# Substitutions in a minibinder against a VapC family toxin

The target was a type II toxin-antitoxin system VapC family toxin from Bacteroidota.

Target sequence: MYYIDTDVLIHFLVNQNSSLHSQAKILLHQFVEEGNLSLSWLSIQEAAFVLAKLNQPNDVIITSLDFLTATIPINYGPAEFARAVTLAKLVGFKNFNDCLHTAIAEQYCTDLYTCNIKDFGIIKDHTFLNIHFVR

Starting binder sequence: MKKLSKAEMEKILKEALDKYREIRKKGKGYYPEAKKVFDAAADILKKNDEAFYLYAVAKYNVIDKALQ

A model of the two together, with the target as the first chain:
Amino acid sequence: MYYIDTDVLIHFLVNQNSSLHSQAKILLHQFVEEGNLSLSWLSIQEAAFVLAKLNQPNDVIITSLDFLTATIPINYGPAEFARAVTLAKLVGFKNFNDCLHTAIAEQYCTDLYTCNIKDFGIIKDHTFLNIHFVR
Amino acid sequence: MKKLSKAEMEKILKEALDKYREIRKKGKGYYPEAKKVFDAAADILKKNDEAFYLYAVAKYNVIDKALQ
């Protein structure tokens, strides 16, 4: 299973950068068609906020969320939160949501895809996940 | 060719997924027959609306996994 971080999802949903949009489309098409895509409720919560901040029309936001929720997103609880705290003690609490993404992905996934080289460049040394950078 | 509405695409998808479930209930040997029904609908949807096609495949994957 391959975990897709929120920033890759946004590049798929909104063409902010044609290169990143094209790369995100290739990944999402592949992972959806193979049945290997993992999303989390955390990523979907963040996506809803970001789409609104990017001034997307409500009908577009609703359609985007319908697609994301159709994947049956990964839920999380106290164990993932505790793991995220452990990671944040190592890499800093300014990156707590990235630590939480990592802890959630560790449940079901072997690989995580992100555009956020800065934060995940540090986290990669503290997880078994194969971190892939989309650039 | 007339572009399909969202309601028309939803109907195509619903009918295909319902038929997929019906055929799969006959047993695991019926997977190829059921898959042909979904693939035919998926091909129509892909040509019409790429985003709706990915939504359709996501729903199919959940149903197929539950029937394994």

All structures were predicted, and the binding outcomes were computed from them rather than measured.

## Polar contacts of helices 2 and 3

The first mutant changed Glu50 to Tyr in binder helix 3. Relative to the starting design, the initial baseline, this weakened the predicted interaction. Glu50 had formed a salt bridge with target Lys25 and had hydrogen-bonded to and packed against target His29. The mutant could not be placed reliably, possibly because a neutral ring cannot replace that charge pair.

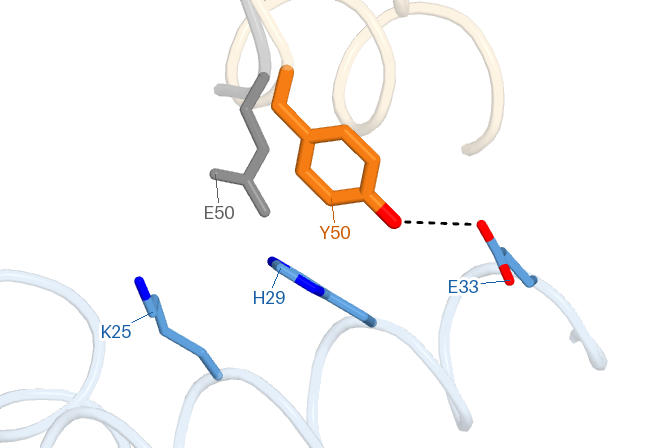
Glu50 to Tyr, with the old side chain in gray, the new one in orange, and target Lys25, His29 and Glu33 in blue. Each close-up shows one of several predicted models, with close polar atoms joined by dashes; the text counts only contacts that most of the models share.

With Tyr55 to Lys and Asp64 to Asn in helix 3, the target was predicted to be engaged better, and this mutant became the baseline. Lys55 kept the tyrosine's packing against target Asp66 and Phe67 but not Ala70, while binder Ala58 gained contact with target Thr71. Position 64 had no consistent partner either way. A more positive charge may have suited target Asp66, although neither substitution was tested alone.

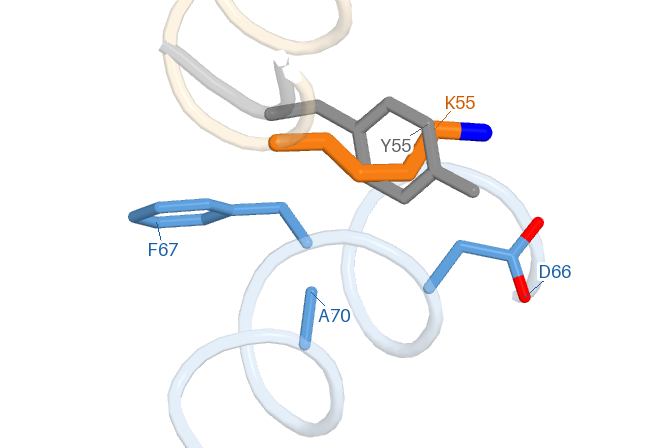
Tyr55 to Lys beside target Asp66, Phe67 and Ala70.

Predicted binding fell sharply on changing Tyr53 to Phe in helix 3. The tyrosine had lain against target His29 and Glu33 and hydrogen-bonded to the latter, whereas the mutant had no dependable binding mode. Since phenylalanine lacks only the hydroxyl, that hydrogen bond probably mattered.

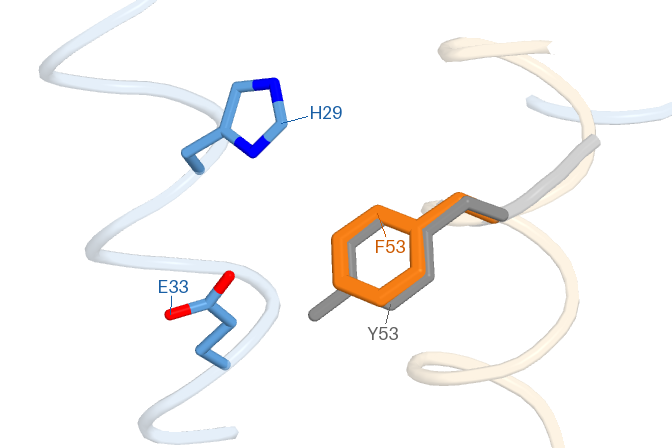
Tyr53 to Phe beside target His29 and Glu33.

For Lys46 to Ile in helix 2, computed affinity declined from the baseline. Lys46 had formed a salt bridge with target Glu33, and isoleucine made no lasting contact. A hydrophobic side chain seemed a poor substitute for a positive one near this carboxylate.

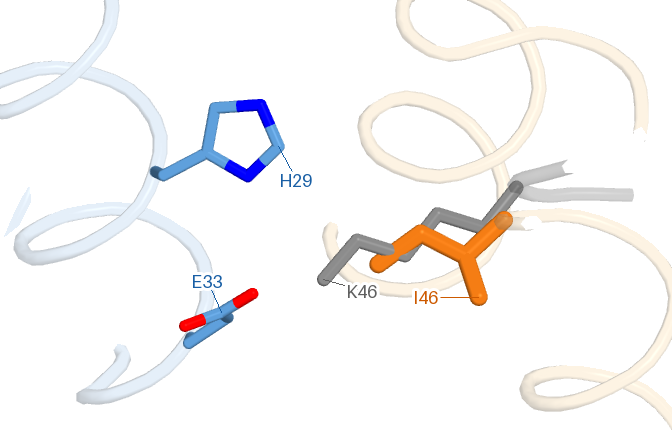
Lys46 to Ile with target His29 and Glu33.

Modelling Lys6 to Asn in helix 1 together with Lys46 to Arg gave essentially unaltered binding, and the baseline was kept. Position 6 exchanged a glancing contact with target Asp66 for one with Thr63. Arg46 did not maintain the salt bridge to target Glu33, while binder Glu50 gained packing against target Lys25. That packing, or the charge retained at position 46, may have offset the loss.

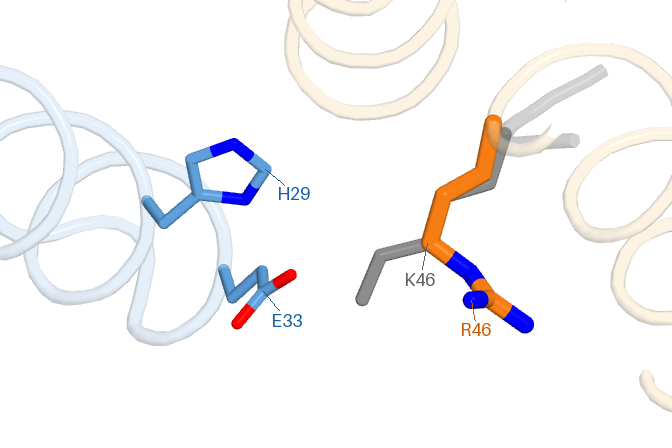
Lys46 to Arg with target His29 and Glu33.

## The middle of helix 3 and its flanks

Relative to the baseline, Ala58 to Val made the predicted interaction weaker. Valine kept the alanine's contacts with target Ala70 and Thr71 and also reached Val32, but binder Lys55 stopped packing against target Asp66. The branched side chain may have been too bulky for the helix to sit as before.

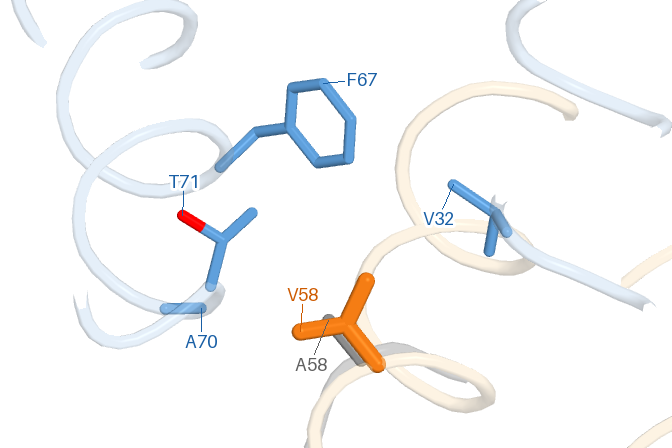
Ala58 to Val among target Val32, Phe67, Ala70 and Thr71.

With Lys59 to Asp and Asn61 to Thr in place, modelled engagement was far worse than for the baseline. Lys59 had rested on target Ala70, and Asn61 had hydrogen-bonded to the backbone of target Val32. No convincing complex emerged for the mutant. Either the charge reversal or the shorter reach of threonine could have been responsible.

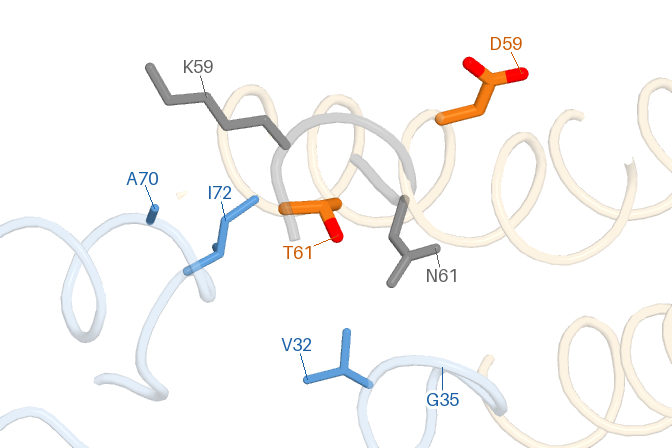
Lys59 to Asp and Asn61 to Thr with target Val32, Gly35, Ala70 and Ile72.

Expected binding dropped steeply when Leu54 to Ala was combined with Val57 to Glu. Leu54 had nestled among target Phe12, His29, Val32 and Phe67, and binder Val57 had also touched target Val32. The mutant's placement was uncertain. Removing hydrophobic bulk and adding a charge could each have harmed this largely nonpolar contact, but their effects were not separated.

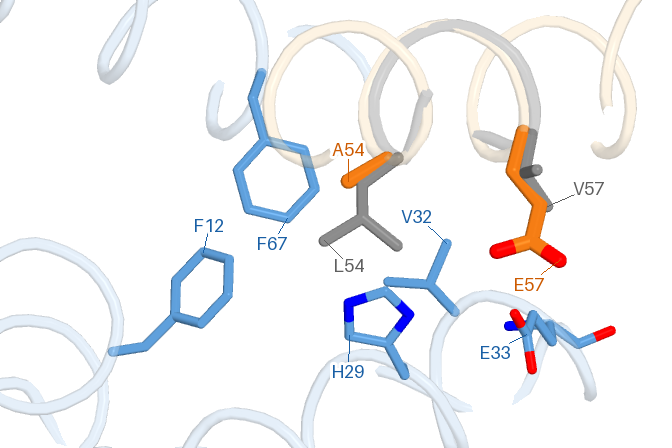
Leu54 to Ala and Val57 to Glu, overlaid on the earlier design's pose, with target Phe12, His29, Val32, Glu33 and Phe67.

## Position 61 and the target backbone

Modelling Asn61 to His gave improved binding, and the substitution was carried into the baseline. Asparagine had hydrogen-bonded only to the backbone of target Val32. Histidine bonded to the backbone of target Val32, Glu33 and Gly35 and also packed against Glu33 and Gly35. Its flat, polar ring appeared to suit this spot, where a target helix gives way to a loop and backbone groups tend to be exposed.

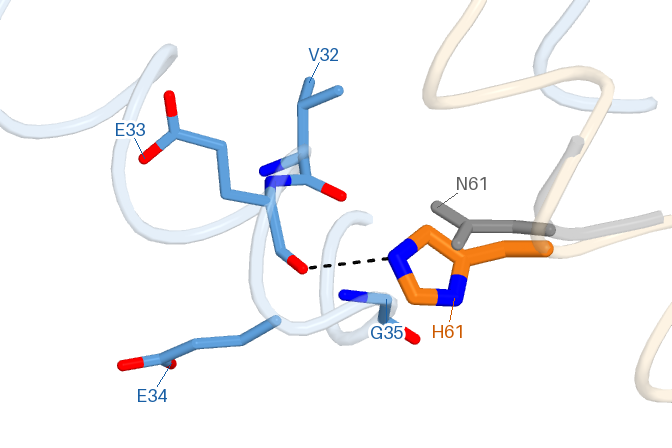
Asn61 to His beside target Val32, Glu33, Glu34 and Gly35.

Compared with this new baseline, His61 to Thr made the predicted interaction much weaker. Threonine only grazed target Val32 and Gly35, and the backbone hydrogen bonds disappeared. Although polar, it was probably too short to reach the same partners.

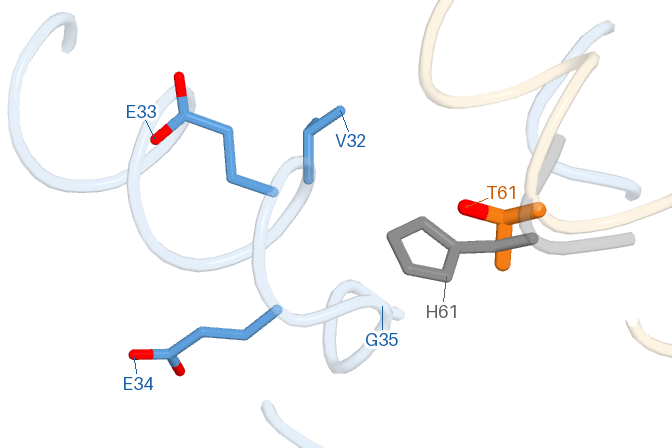
His61 to Thr beside target Val32, Glu33, Glu34 and Gly35.

With Glu50 to Gln and His61 to Val, the target was predicted to be engaged far less well. The mutant found no reliable orientation. Glutamine lacked the charge for the salt bridge to target Lys25, and the valine side chain could not hydrogen-bond to the target backbone, so both substitutions may have contributed.

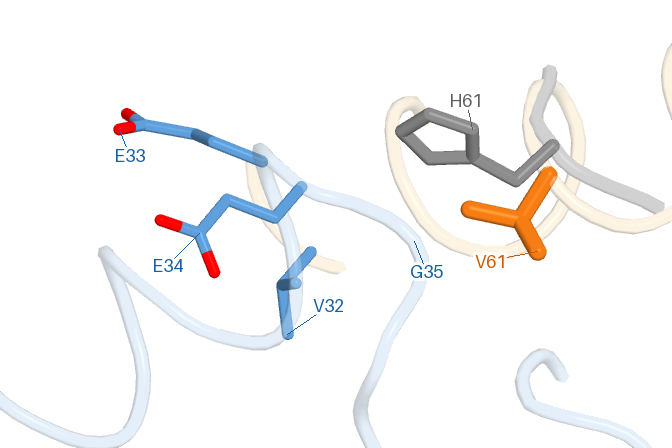
His61 to Val, overlaid on the earlier design's pose, with target Val32, Glu33, Glu34 and Gly35.

Computed binding went down greatly with His61 to Leu, and the arrangement of the complex became uncertain. Leucine is close to histidine in size but has no polar side-chain atoms to offer the backbone of target Val32, Glu33 and Gly35. This suggested that bulk alone was insufficient here.

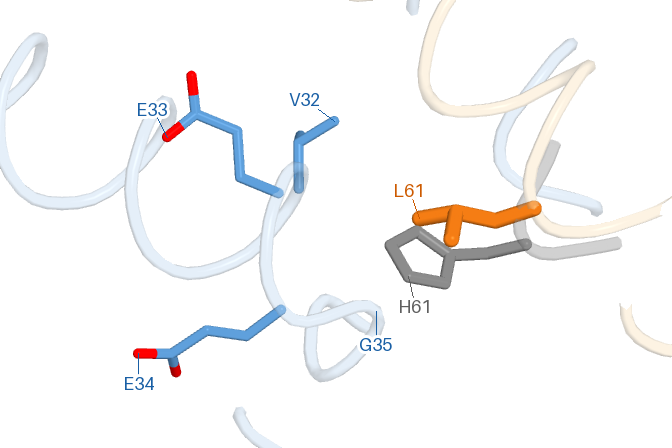
His61 to Leu beside target Val32, Glu33, Glu34 and Gly35.

## Around target His29 and Glu33

For Tyr53 to Leu, predicted affinity showed a large decline from the baseline. Leucine had neither the ring that had lain against target His29 and Glu33 nor the hydroxyl that had bonded to Glu33. No trustworthy placement was obtained, as with phenylalanine, again suggesting that a purely hydrophobic residue did not suit this position.

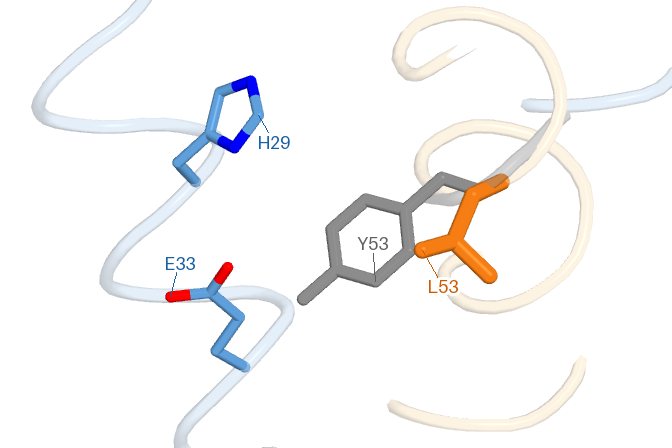
Tyr53 to Leu, overlaid on the earlier design's pose, with target His29 and Glu33.

Glu50 to Tyr, now modelled on the His61 baseline, gave impaired binding. Tyrosine still touched target His29 but lost the hydrogen bond to it, the salt bridge to target Lys25 and the packing against target Phe12. Binder Lys46, Tyr53 and Leu54 also lost contacts with target Glu33, His29 and Phe12, respectively. Glu50 may therefore have helped to align the surrounding interface.

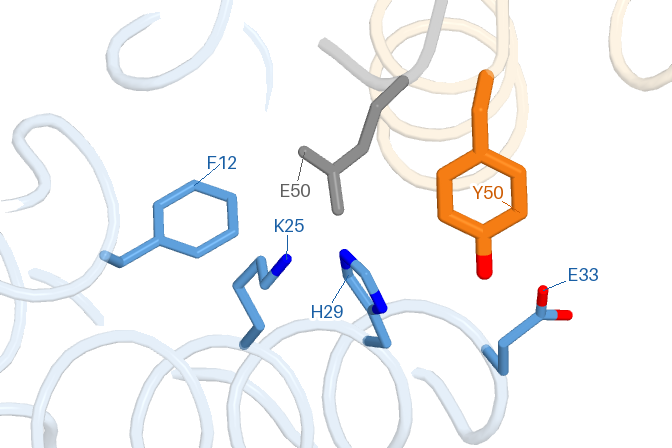
Glu50 to Tyr with target Phe12, Lys25, His29 and Glu33.

Relative to the baseline, Tyr53 to Lys made the computed interaction far weaker. Lysine replaced the tyrosine's packing and hydrogen bond with a salt bridge to target Glu33, which binder Val57 now also touched. However, binder Lys46 and Glu50 lost their salt bridges, and binder Lys55 left target Phe67. The new lysine may have competed with Lys46 for the same carboxylate while offering none of the ring's packing.

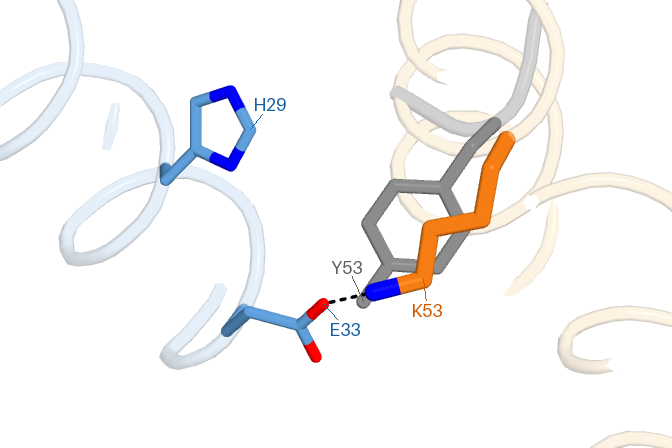
Tyr53 to Lys beside target His29 and Glu33.

## The Phe12 and Phe67 patch of the target, and the binder scaffold

With Ala51 to Ile in helix 3, predicted engagement was far better, and this mutant became the baseline. Alanine had only brushed target Phe67, whereas isoleucine packed against target Phe12, Thr63 and Phe67. The larger hydrophobic side chain probably filled vacant space beside binder Leu54, extending the nonpolar center of the interface.

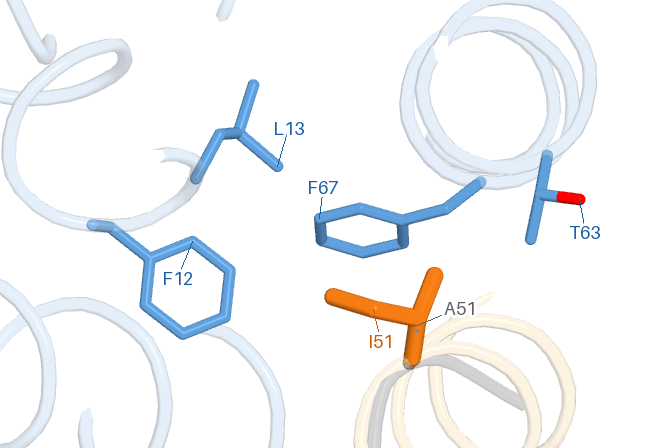
Ala51 to Ile among target Phe12, Leu13, Thr63 and Phe67.

Modelled binding fell markedly when Glu50 to Val was paired with Lys55 to Phe. Val50 retained only packing against target His29. Phe55 touched target Asp66, Phe67 and Ala70 but lacked the salt bridge to Asp66 that Lys55 made in this baseline. Binder Ile51, Lys59 and His61 also lost packing against target Thr63, Ala70 and Glu33, respectively. Loss of charge pairing was a plausible cause, although neither substitution could be singled out.

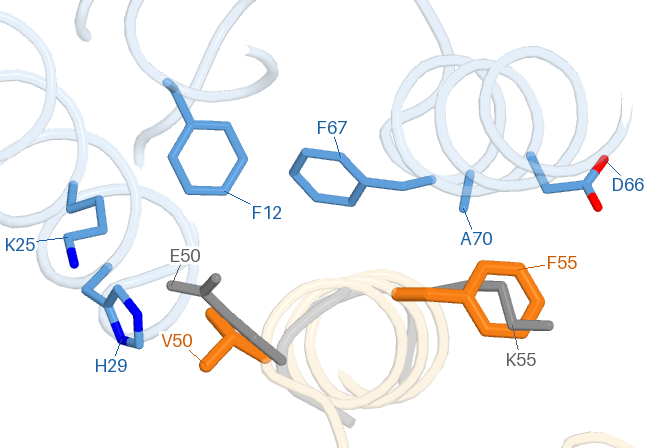
Glu50 to Val and Lys55 to Phe with target Phe12, Lys25, His29, Asp66, Phe67 and Ala70.

For Tyr31 to Leu in helix 2, expected affinity showed no real departure from the baseline, which was retained. Neither side chain made a persistent contact with the target, which probably explained the tolerance.

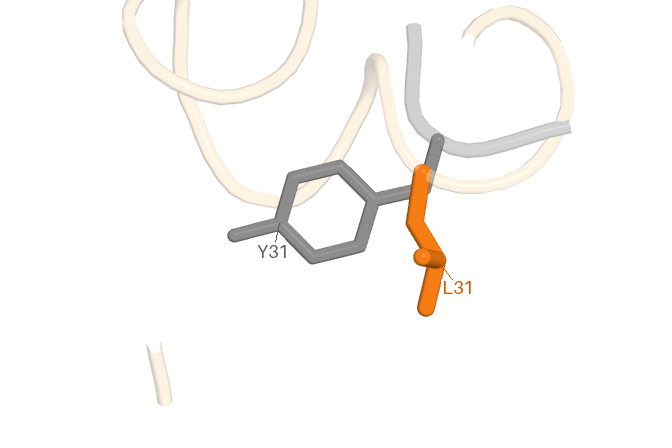
Tyr31 to Leu, with no target residue near enough to be drawn.

Modelling Leu54 to Phe together with Ala58 to Ser gave impaired binding. Phe54 kept the leucine's partners and added target Leu28, while Ser58 stayed against target Ala70 and Thr71. Binder Ile51 gained target Leu13, and binder His61 lost its packing against target Glu33. These contacts did not readily explain the decline; crowding by the ring and the polarity of serine were both possibilities.

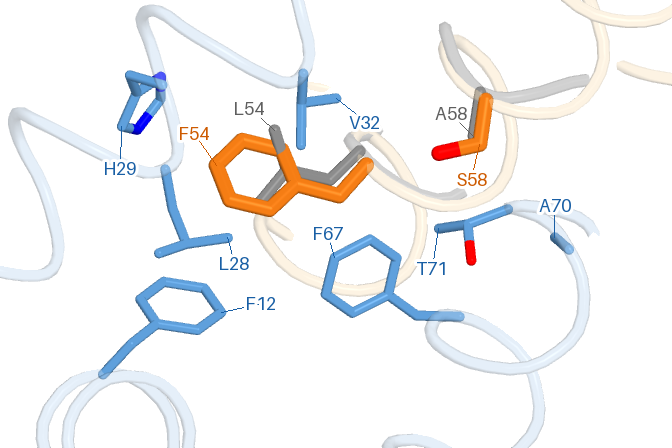
Leu54 to Phe and Ala58 to Ser with target Phe12, Leu28, His29, Val32, Phe67, Ala70 and Thr71.

## The interface as a whole

The best design carried Ala51 to Ile, Tyr55 to Lys, Asn61 to His and Asp64 to Asn, and was predicted to bind far better than the starting design, with a confidently modelled interface.

Final binder sequence: MKKLSKAEMEKILKEALDKYREIRKKGKGYYPEAKKVFDAAADILKKNDEIFYLKAVAKYHVINKALQ

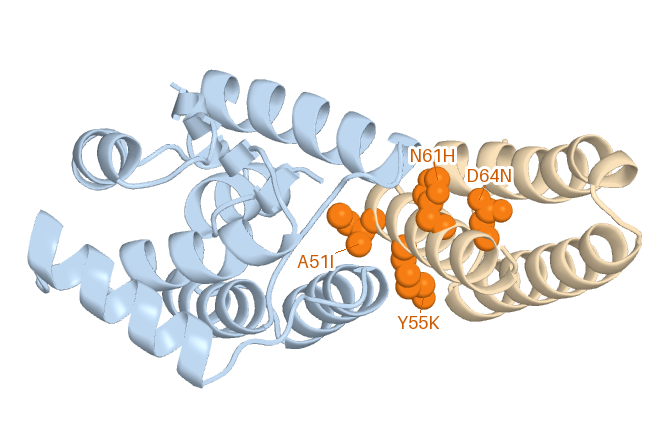
The final complex, with the target in pale blue, the binder in pale orange and side chains that differ from the start as orange spheres.

The predictions favored an interface carried by binder helix 3, with a hydrophobic center. Ile51 and Leu54 supplied aliphatic bulk against target Phe12 and Phe67, binder Val57 and Val62 covered target Val32 and Ile72, and a small Ala58 lay against target Ala70 and Thr71.

Around this center, they favored matched polar groups: an acidic residue at position 50 for target Lys25 and His29, tyrosine's ring and hydroxyl at 53 for target His29 and Glu33, and histidine at 61 for the target backbone at Val32, Glu33 and Gly35. Positive side chains at 46 and 55 complemented target Glu33 and Asp66, although the contribution of Lys55 was never isolated.

The predictions argued against replacing Tyr53, removing the charge at 46 or 50, enlarging Ala58 to valine, or placing threonine or a nonpolar residue at 61. Added hydrophobic bulk was favored where it appeared to fill open space on the target's nonpolar patch without displacing a polar contact.